Biochemist: The target is a ketosteroid isomerase-like protein from Armatimonas.

Target sequence: MKNGILVLAALAALVPSARADDAQKAIQAQYDKRSAAAAKKDVDGSVAINAPEFVAIGLKGDKRTTAQIKPQLTQVFASIKSYTITTKITKCVVKGDSATVTTQDAVVVVGKGTQESEATSEDTWIKKGGQWLRTQNKLLTSKIKSNKPGN

Starting binder: MSLSSDITADITKNPDGDYTVYFKSDDDDDVLKAALEILEEGDDEEEFMIAMPLFTQLIHMLM

Computed backbone of the complex, before any changes:
């Protein structure tokens, strides 16, 4: 029995993990791109990570397309002082050019008062032409962390 | 909590001290309209704070 065989088997086991980490990093970069756009109230930038077939699914199972989201997000951004979202991936399962991702969003909205909230979602992603695009957002939880009146 | 006969919001305190907000309406467009009207037209800080469960769920869904 030779120790060289065990070393080769260990190296082979590491390669699939490295590719999954690359996909998760690329998907995180897409969430970060959305966060930067939302901070500028850039509606087009905020939905740019969505694939054409994207569907958002709410807590009641209600569905919205990107075309339906854009005018609603435009109204929200016009009605508030600032919007901040930070997205953290808490689970990422990659199968080839597809991924299922669980996220936690931390959101701060400033308007007549300040609200801090959190959401968790299950998102699906597909890699097209070297780029990851989100195909589904399923909202799992929506929680208020703090509600403070304005001055 | 109820903002109208067709819109209700259920607020549940979680064991960790946070709150889960869930709203129900016969027409999701009525919920959206009510939340946006409060954001755009409301001068009353108290109305803003009472409507926040509806607004929170809406903004989470749009992103």
């Amino acid at each position: 029995m030779k120790n060289g065989i065990l070393v080769l088997a260990a190296l082979a086991a590491l390669v699939p993990s490295a590719r999954a980490d690359d996909a998760q990093k690329a998907i995180q970069a897409q969430y970060d791109k959305r966060s930067a756009a939302a901070a500028k109230k850039d509606v087009d930038g905020s939905v740019a990570i969505n694939a054409p077939e994207f569907v958002a699914i709410g807590l009641k199972g209600d569905k919205r397309t990107t075309a339906q989201i854009k005018p609603q997000l435009t109204q929200v951004f016009a009605s508030i002082k600032s919007y901040t979202i930070t997205t953290k991936i808490t689970k990422c399962v990659v199968k080839g050019d597809s991924a299922t991702v669980t996220t936690q969003d931390a959101v701060v909205v400033v308007g007549k008062g300040t609200q801090e909230s959190e959401a968790t979602s299950e998102d699906t992603w597909i890699k097209k032409g070297g780029q990851w695009l989100r195909t589904q957002n399923k909202l799992l939880t929506s929680k208020i962390k703090s509600n403070k009146p304005g001055n | 909590m109820s903002l109208s006969s067709d819109i209700t919001a259920d607020i549940t305190k979680n064991p960790d001290g946070d709150y889960t907000v869930y709203f129900k309406s016969d027409d999701d467009d009525d919920v959206l309209k009510a939340a946006l009207e409060i954001l755009e037209e409301g001068d009353d800080e108290e109305e803003f704070m009472i409507a926040m469960p509806l607004f929170t769920q809406l903004i989470h869904m749009l992103m």

Structural biologist: All structures and effects on binding here are computed predictions, not measurements.

Biochemist: What happens with D to E at position 28 and F to M at 48? Binder D28 lies against the target's like-charged D62, and F48 against its G113.

Structural biologist: Predicted binding is about the same, so the parent sequence stays. E28 forms a salt bridge with target R64, while M48 has no lasting contact. Gain and loss may cancel.

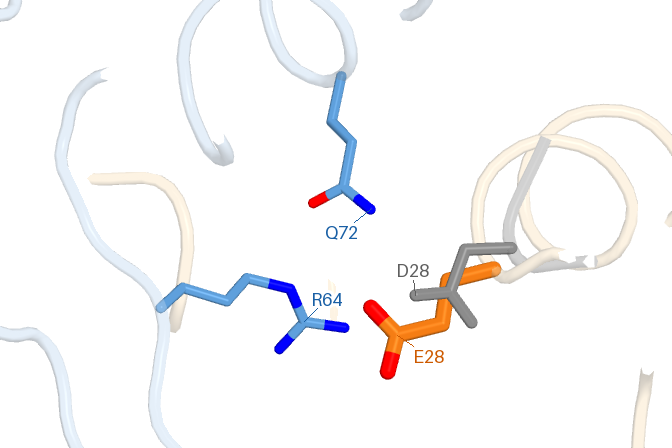
D to E at 28 near R64 and Q72, with the old binder overlaid on the new pose; the old side chain is gray, the new orange and target residues blue. In every panel, a dashed line is a polar contact in that particular model; the text follows the consensus of the predictions, so the two can differ.

Biochemist: And Q to R at 57, in the binder's second helix, where glutamine rests on target L59?

Structural biologist: The modelled interface holds level, and the mutation is not kept. Arginine still rests on L59 but brings positive charge near target K60, probably a poor place for it to help.

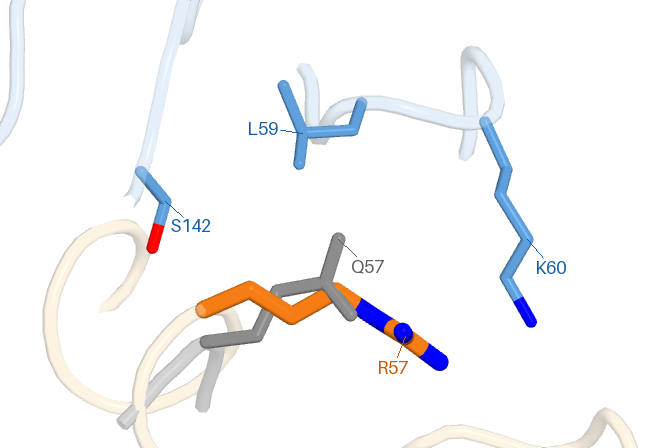
Q to R at 57, with target L59, K60 and S142.

Biochemist: What about K to E at 24 with M to E at 61? K24, on the binder's second strand, grazes target K60; M61 packs against target G58, D62, K63 and R64.

Structural biologist: The modelled interface improves, and this becomes the parent sequence. E24 packs against K60. E61 contacts G58 and L139, hydrogen-bonds to the target's L59 backbone and forms a salt bridge with R64, despite nearby D62. Acids plausibly suit this lysine and arginine patch, though neither mutation can be credited alone.

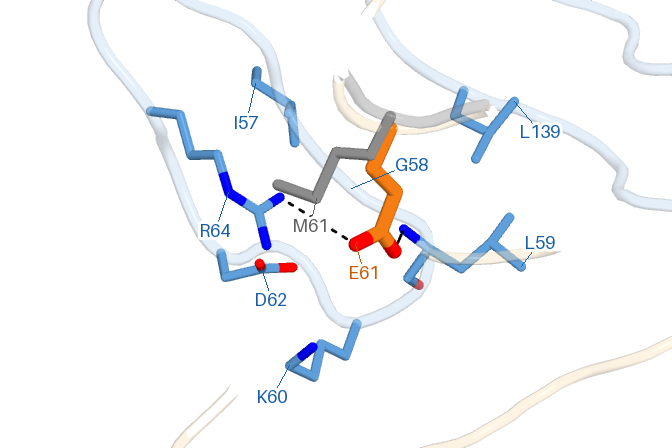
M to E at 61, with target G58, L59, K60, D62, R64 and L139.

Biochemist: Binder I59, in the second helix, touches target V76. What does I to Q do there?

Structural biologist: Predicted binding is stronger, and Q59 joins the parent sequence. It packs against target Y83 and hydrogen-bonds to both Y83 and S117. Its amide likely satisfies hydroxyl groups that isoleucine cannot.

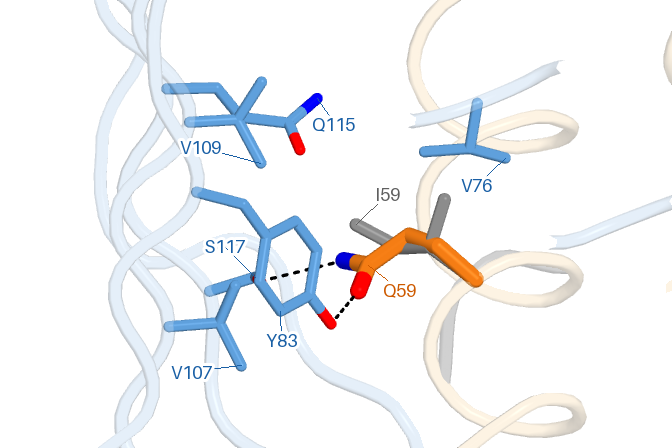
I to Q at 59, with target V76, Y83, Q115 and S117.

Biochemist: How about T to Y at 20 with E to A at 40? Binder T20 brushes target S142 and K143; E40, in the first helix, hydrogen-bonds to target S79.

Structural biologist: The modelled interface deteriorates sharply, so both are dropped. Y20 only brushes S142, and A40 loses S79. Binder V21 also loses its backbone pairing with S142. Disturbing this strand-to-strand joint may be costly, but either mutation could be responsible.

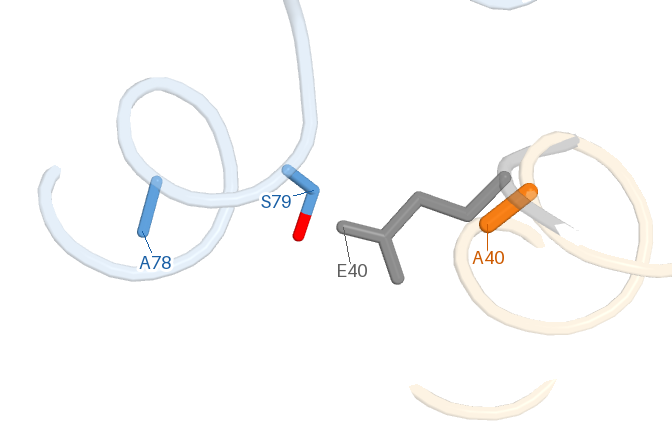
E to A at 40, with target A78 and S79.

Biochemist: And Y to Q at 19 with M to H at 52? Binder Y19 pairs backbones with target I144, while M52 packs against I144 and N147.

Structural biologist: Predicted binding is much weaker, and the parent sequence stands. H52 hydrogen-bonds to target Q115 and N147 but leaves I144, and both Q19 and V21 are left without their backbone pairing. The new polar contacts apparently cannot make up for that.

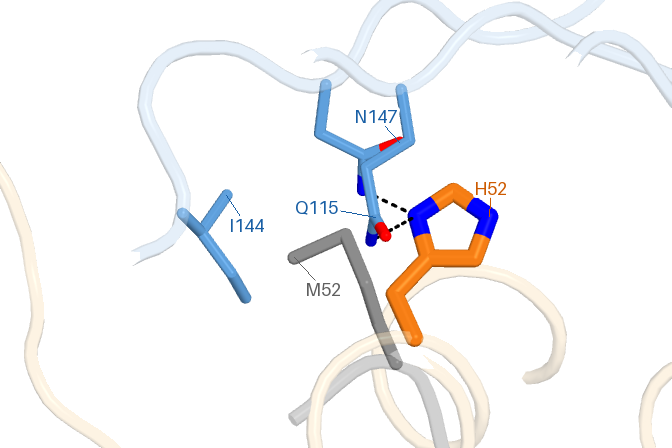
M to H at 52, with target Q115, I144 and N147.

Biochemist: Binder E24 lies against target K60. What follows from E to D at 24?

Structural biologist: A large deterioration of the modelled interface, so glutamate stays. D24 has no persistent contact, and the binder's D18 salt bridge to target K145 and Y19 pairing with I144 disappear. The charge is unchanged, so shorter reach or aspartate's poorer fit in strands may be the cause.

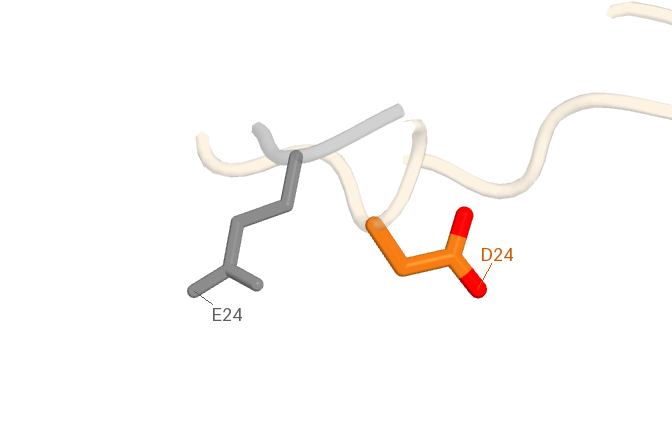
E to D at 24, with the old binder overlaid on the new pose and no target residue near enough to draw.

Biochemist: What about E to M at 40, the binder residue that hydrogen-bonds to target S79?

Structural biologist: Predicted binding is essentially unchanged, and E40 remains. Methionine packs against target S79, I80 and G111, suggesting that nonpolar contact can replace the hydrogen bond.

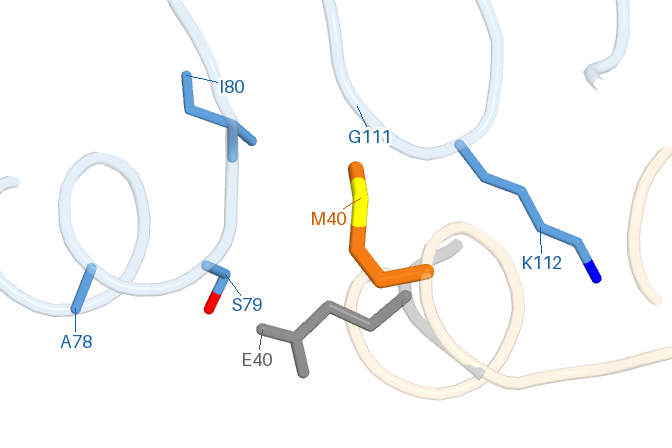
E to M at 40, with target S79, I80, G111 and K112.

Biochemist: Take L to M at 58 with E to Q at 61. Binder L58 skims target R64, and E61 forms a salt bridge with it.

Structural biologist: The modelled interface deteriorates markedly; neither is kept. M58 still skims R64. Q61 hydrogen-bonds to target D62 and R64, but the salt bridge and the bond to L59's backbone are gone, as is binder V21's strand pairing. Lost charge is a plausible cause, though it is not isolated.

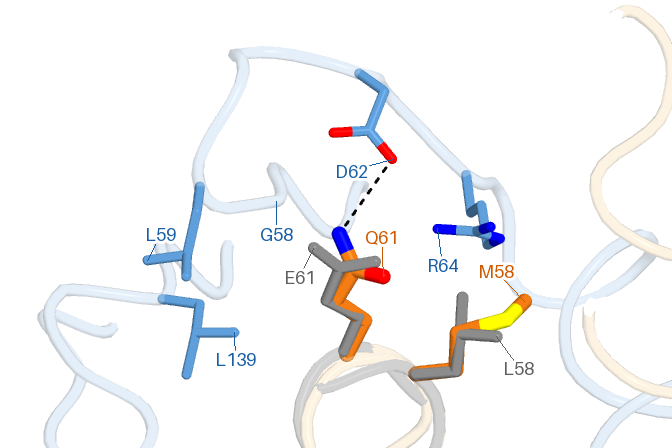
E to Q at 61 and L to M at 58, with target G58, L59, D62, R64 and L139.

Biochemist: And K to M at 33 with L to M at 39, in the first helix? The old residues lightly touch target Q75 and K112, respectively.

Structural biologist: There is no real change in predicted binding, so the parent sequence stays. M33 settles against Q75, while M39 remains marginal. Both positions seem peripheral.

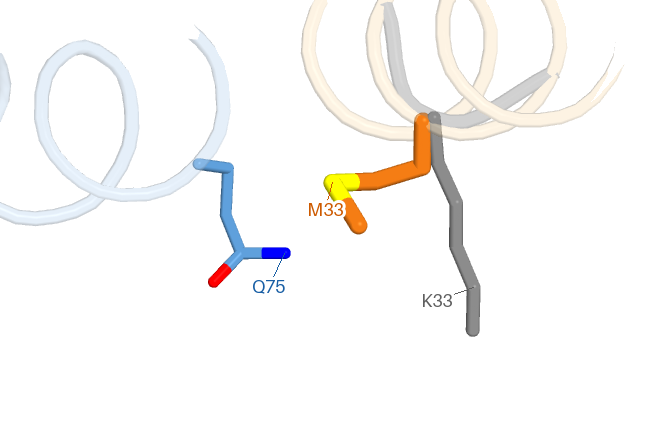
K to M at 33, with target Q75.

Biochemist: How does D to N at 18 fare with L to T at 32? Binder D18 forms a salt bridge with target K145, and L32 packs against target Q72 and V76.

Structural biologist: Predicted binding is far weaker, and both are discarded. N18 has no stable contact, T32 just grazes Q72, and binder Y19 and V21 lose their pairing. Threonine may be too small to cover the target helix, but the strand mutation could matter as much.

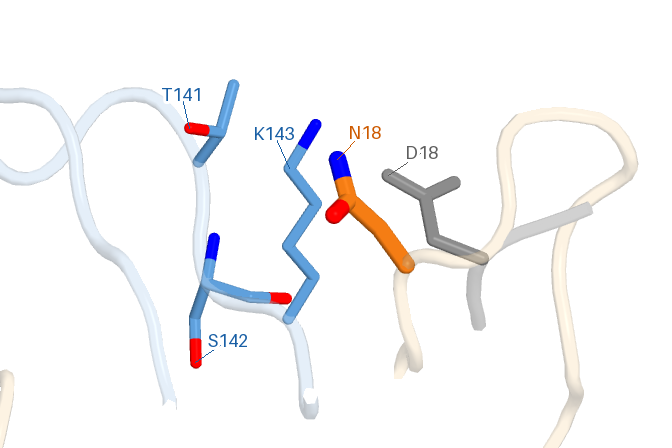
D to N at 18 near target T141, S142 and K143, with the old binder overlaid on the new pose.

Biochemist: What about F to L at 23 with Q to L at 59? Binder F23 brushes target K60; Q59 hydrogen-bonds to target Y83 and S117.

Structural biologist: The modelled interface deteriorates greatly, so the parent sequence stands. L23 still brushes K60. Binder L59 packs against target V76 and Y83 without hydrogen bonds, and binder L32 and L36 slip off V76. That fits a preference for an amide at 59, although position 23 may contribute.

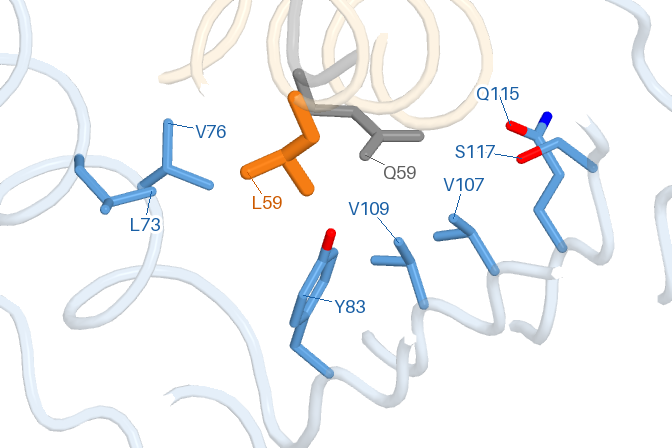
Q to L at 59, with target L73, V76, Y83 and S117.

Biochemist: Binder S25, in a loop, makes glancing contact with target K60. What does S to D do?

Structural biologist: Predicted binding is weaker, and serine stays. D25 finds no steady partner, and binder V21 loses its hold on target S142 and I144. A nearby lysine does not guarantee a salt bridge; the contacts leave the more distant loss unexplained.

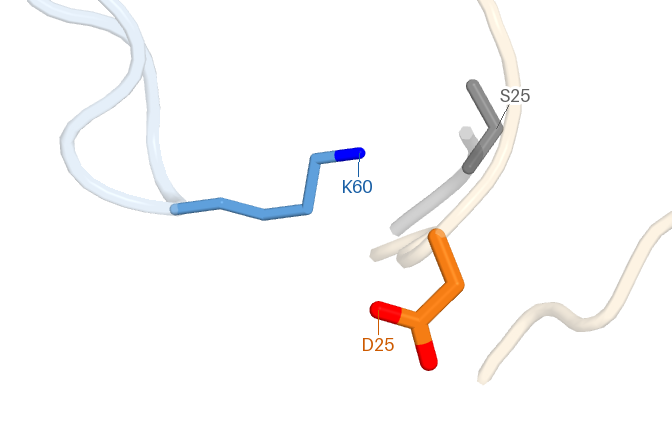
S to D at 25, with target K60.

Biochemist: And F to K at 23 with E to N at 61? Binder F23 is just within reach of target K60, while E61 holds target R64 and the L59 backbone.

Structural biologist: The modelled interface deteriorates severely, and neither carries forward. K23 makes a backbone hydrogen bond to K60 but puts positive charge near R64. N61 only grazes its surroundings, and the strand pairing is lost. Repulsion and the shorter, neutral side chain could both contribute.

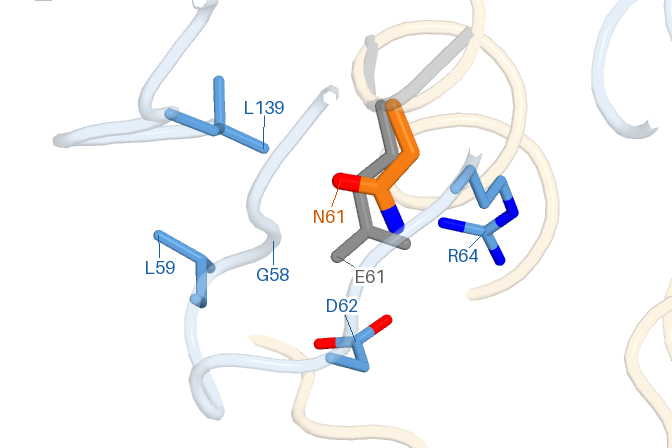
E to N at 61, with target G58, L59, D62, R64 and L139.

Biochemist: What about E to D at 40 with T to I at 56? Binder E40 bonds to target S79; T56 hydrogen-bonds to target Q115 and packs against I144.

Structural biologist: Predicted binding is weaker, so both are left behind. D40 loses S79, while I56 packs against target S117 and I144 without the Q115 bond. Like alanine, aspartate may be too short at 40, but neither appears as a lone mutation.

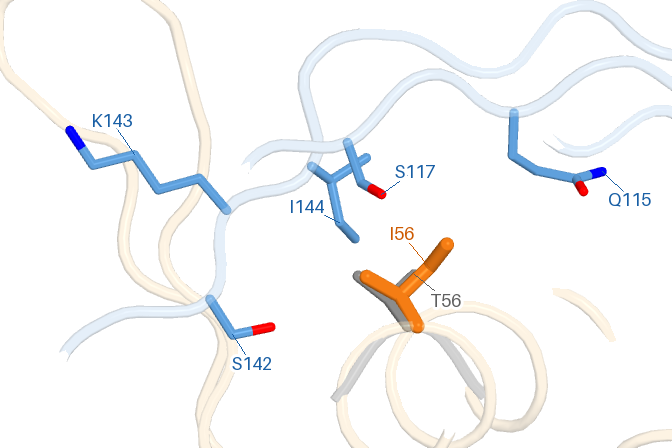
T to I at 56, with target Q115, S117, S142 and I144.

Biochemist: How about D to S at 18 with M to V at 52? Binder D18 pairs its charge with target K145, and M52 lies against target I144 and N147.

Structural biologist: The modelled interface improves, making this the parent sequence. S18 still touches K145, and binder D16 takes over the salt bridge. V52 keeps methionine's partners, and binder F55 gains target Q115 as T56 loses its bond there. Smaller side chains may let the surfaces settle together, though the credit cannot be divided.

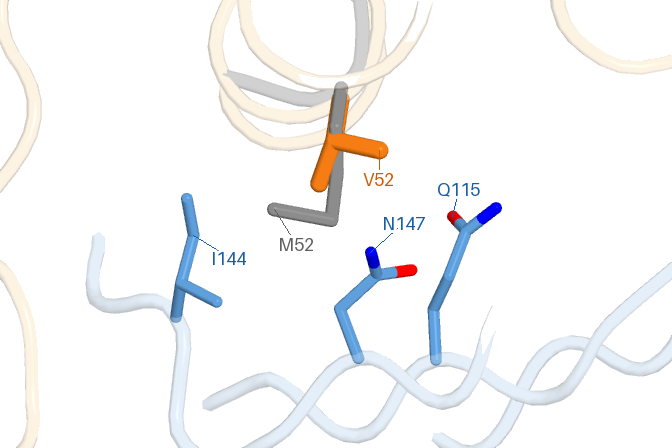
M to V at 52, with target Q115, I144 and N147.

Biochemist: And E to D at 45 with Q to L at 59? Binder E45 has no regular contact, while Q59 bonds to target Y83 and S117.

Structural biologist: Predicted binding is much weaker, and both are dropped. D45 also lacks a partner. Leucine touches Y83 but loses the hydrogen bonds, and binder D29 and F55 let go of target Q72 and Q115. Position 59 is the likelier cause, consistent with glutamine's advantage over isoleucine.

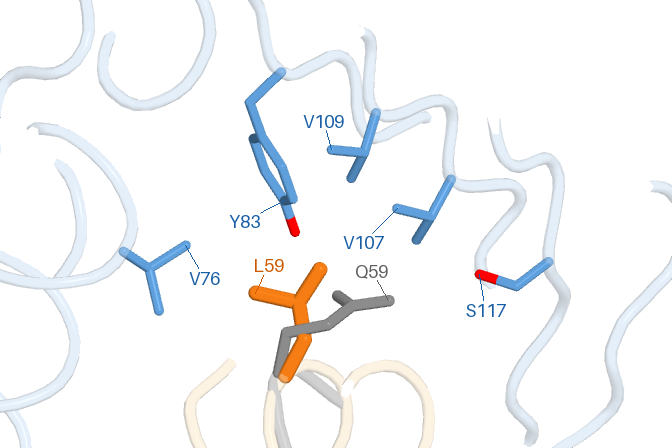
Q to L at 59, with target V76, Y83 and S117.

Biochemist: Which design comes out best?

Structural biologist: The one carrying S18, E24, V52, Q59 and E61. Its interface is confidently modelled, and predicted binding is far stronger than at the start.

Final binder: MSLSSDITADITKNPDGSYTVYFESDDDDDVLKAALEILEEGDDEEEFMIAVPLFTQLQHELM

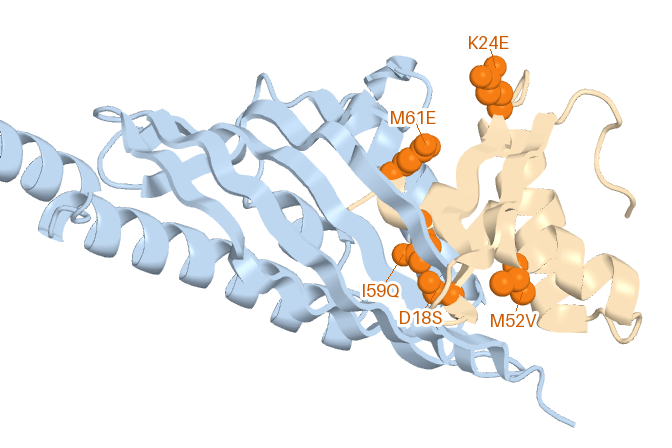
The final complex, with the target pale blue, the binder pale orange and side chains that differ from the start as orange spheres.

Biochemist: So what does this target want from a binder?

Structural biologist: The predictions favor a second helix that combines polar anchors with nonpolar packing. The clearest preference is glutamine at 59, bonding to target Y83 and S117. Beside it, binder H60 bonds to target S117 and S142, and E61 pairs with R64. Binder V52, F55, L62 and M63 supply packing, with L32 and L36 from the first helix covering target V76. Of these, 36, 55, 60, 62 and 63 are never varied, so their roles rest on contacts alone.

The models also favor backbone pairing of binder Y19 and V21 with target I144 and S142, a long acid at 24 against target K60, and an acid near target K145, here D16.

They argue against aspartate at 24 or 25 and nonpolar residues at 59. Paired mutations also suggest avoiding neutral amides at 61, short side chains at 32 or 40, histidine at 52 and positive charge near target R64. New contacts offer little predicted benefit when the strand pairing comes apart.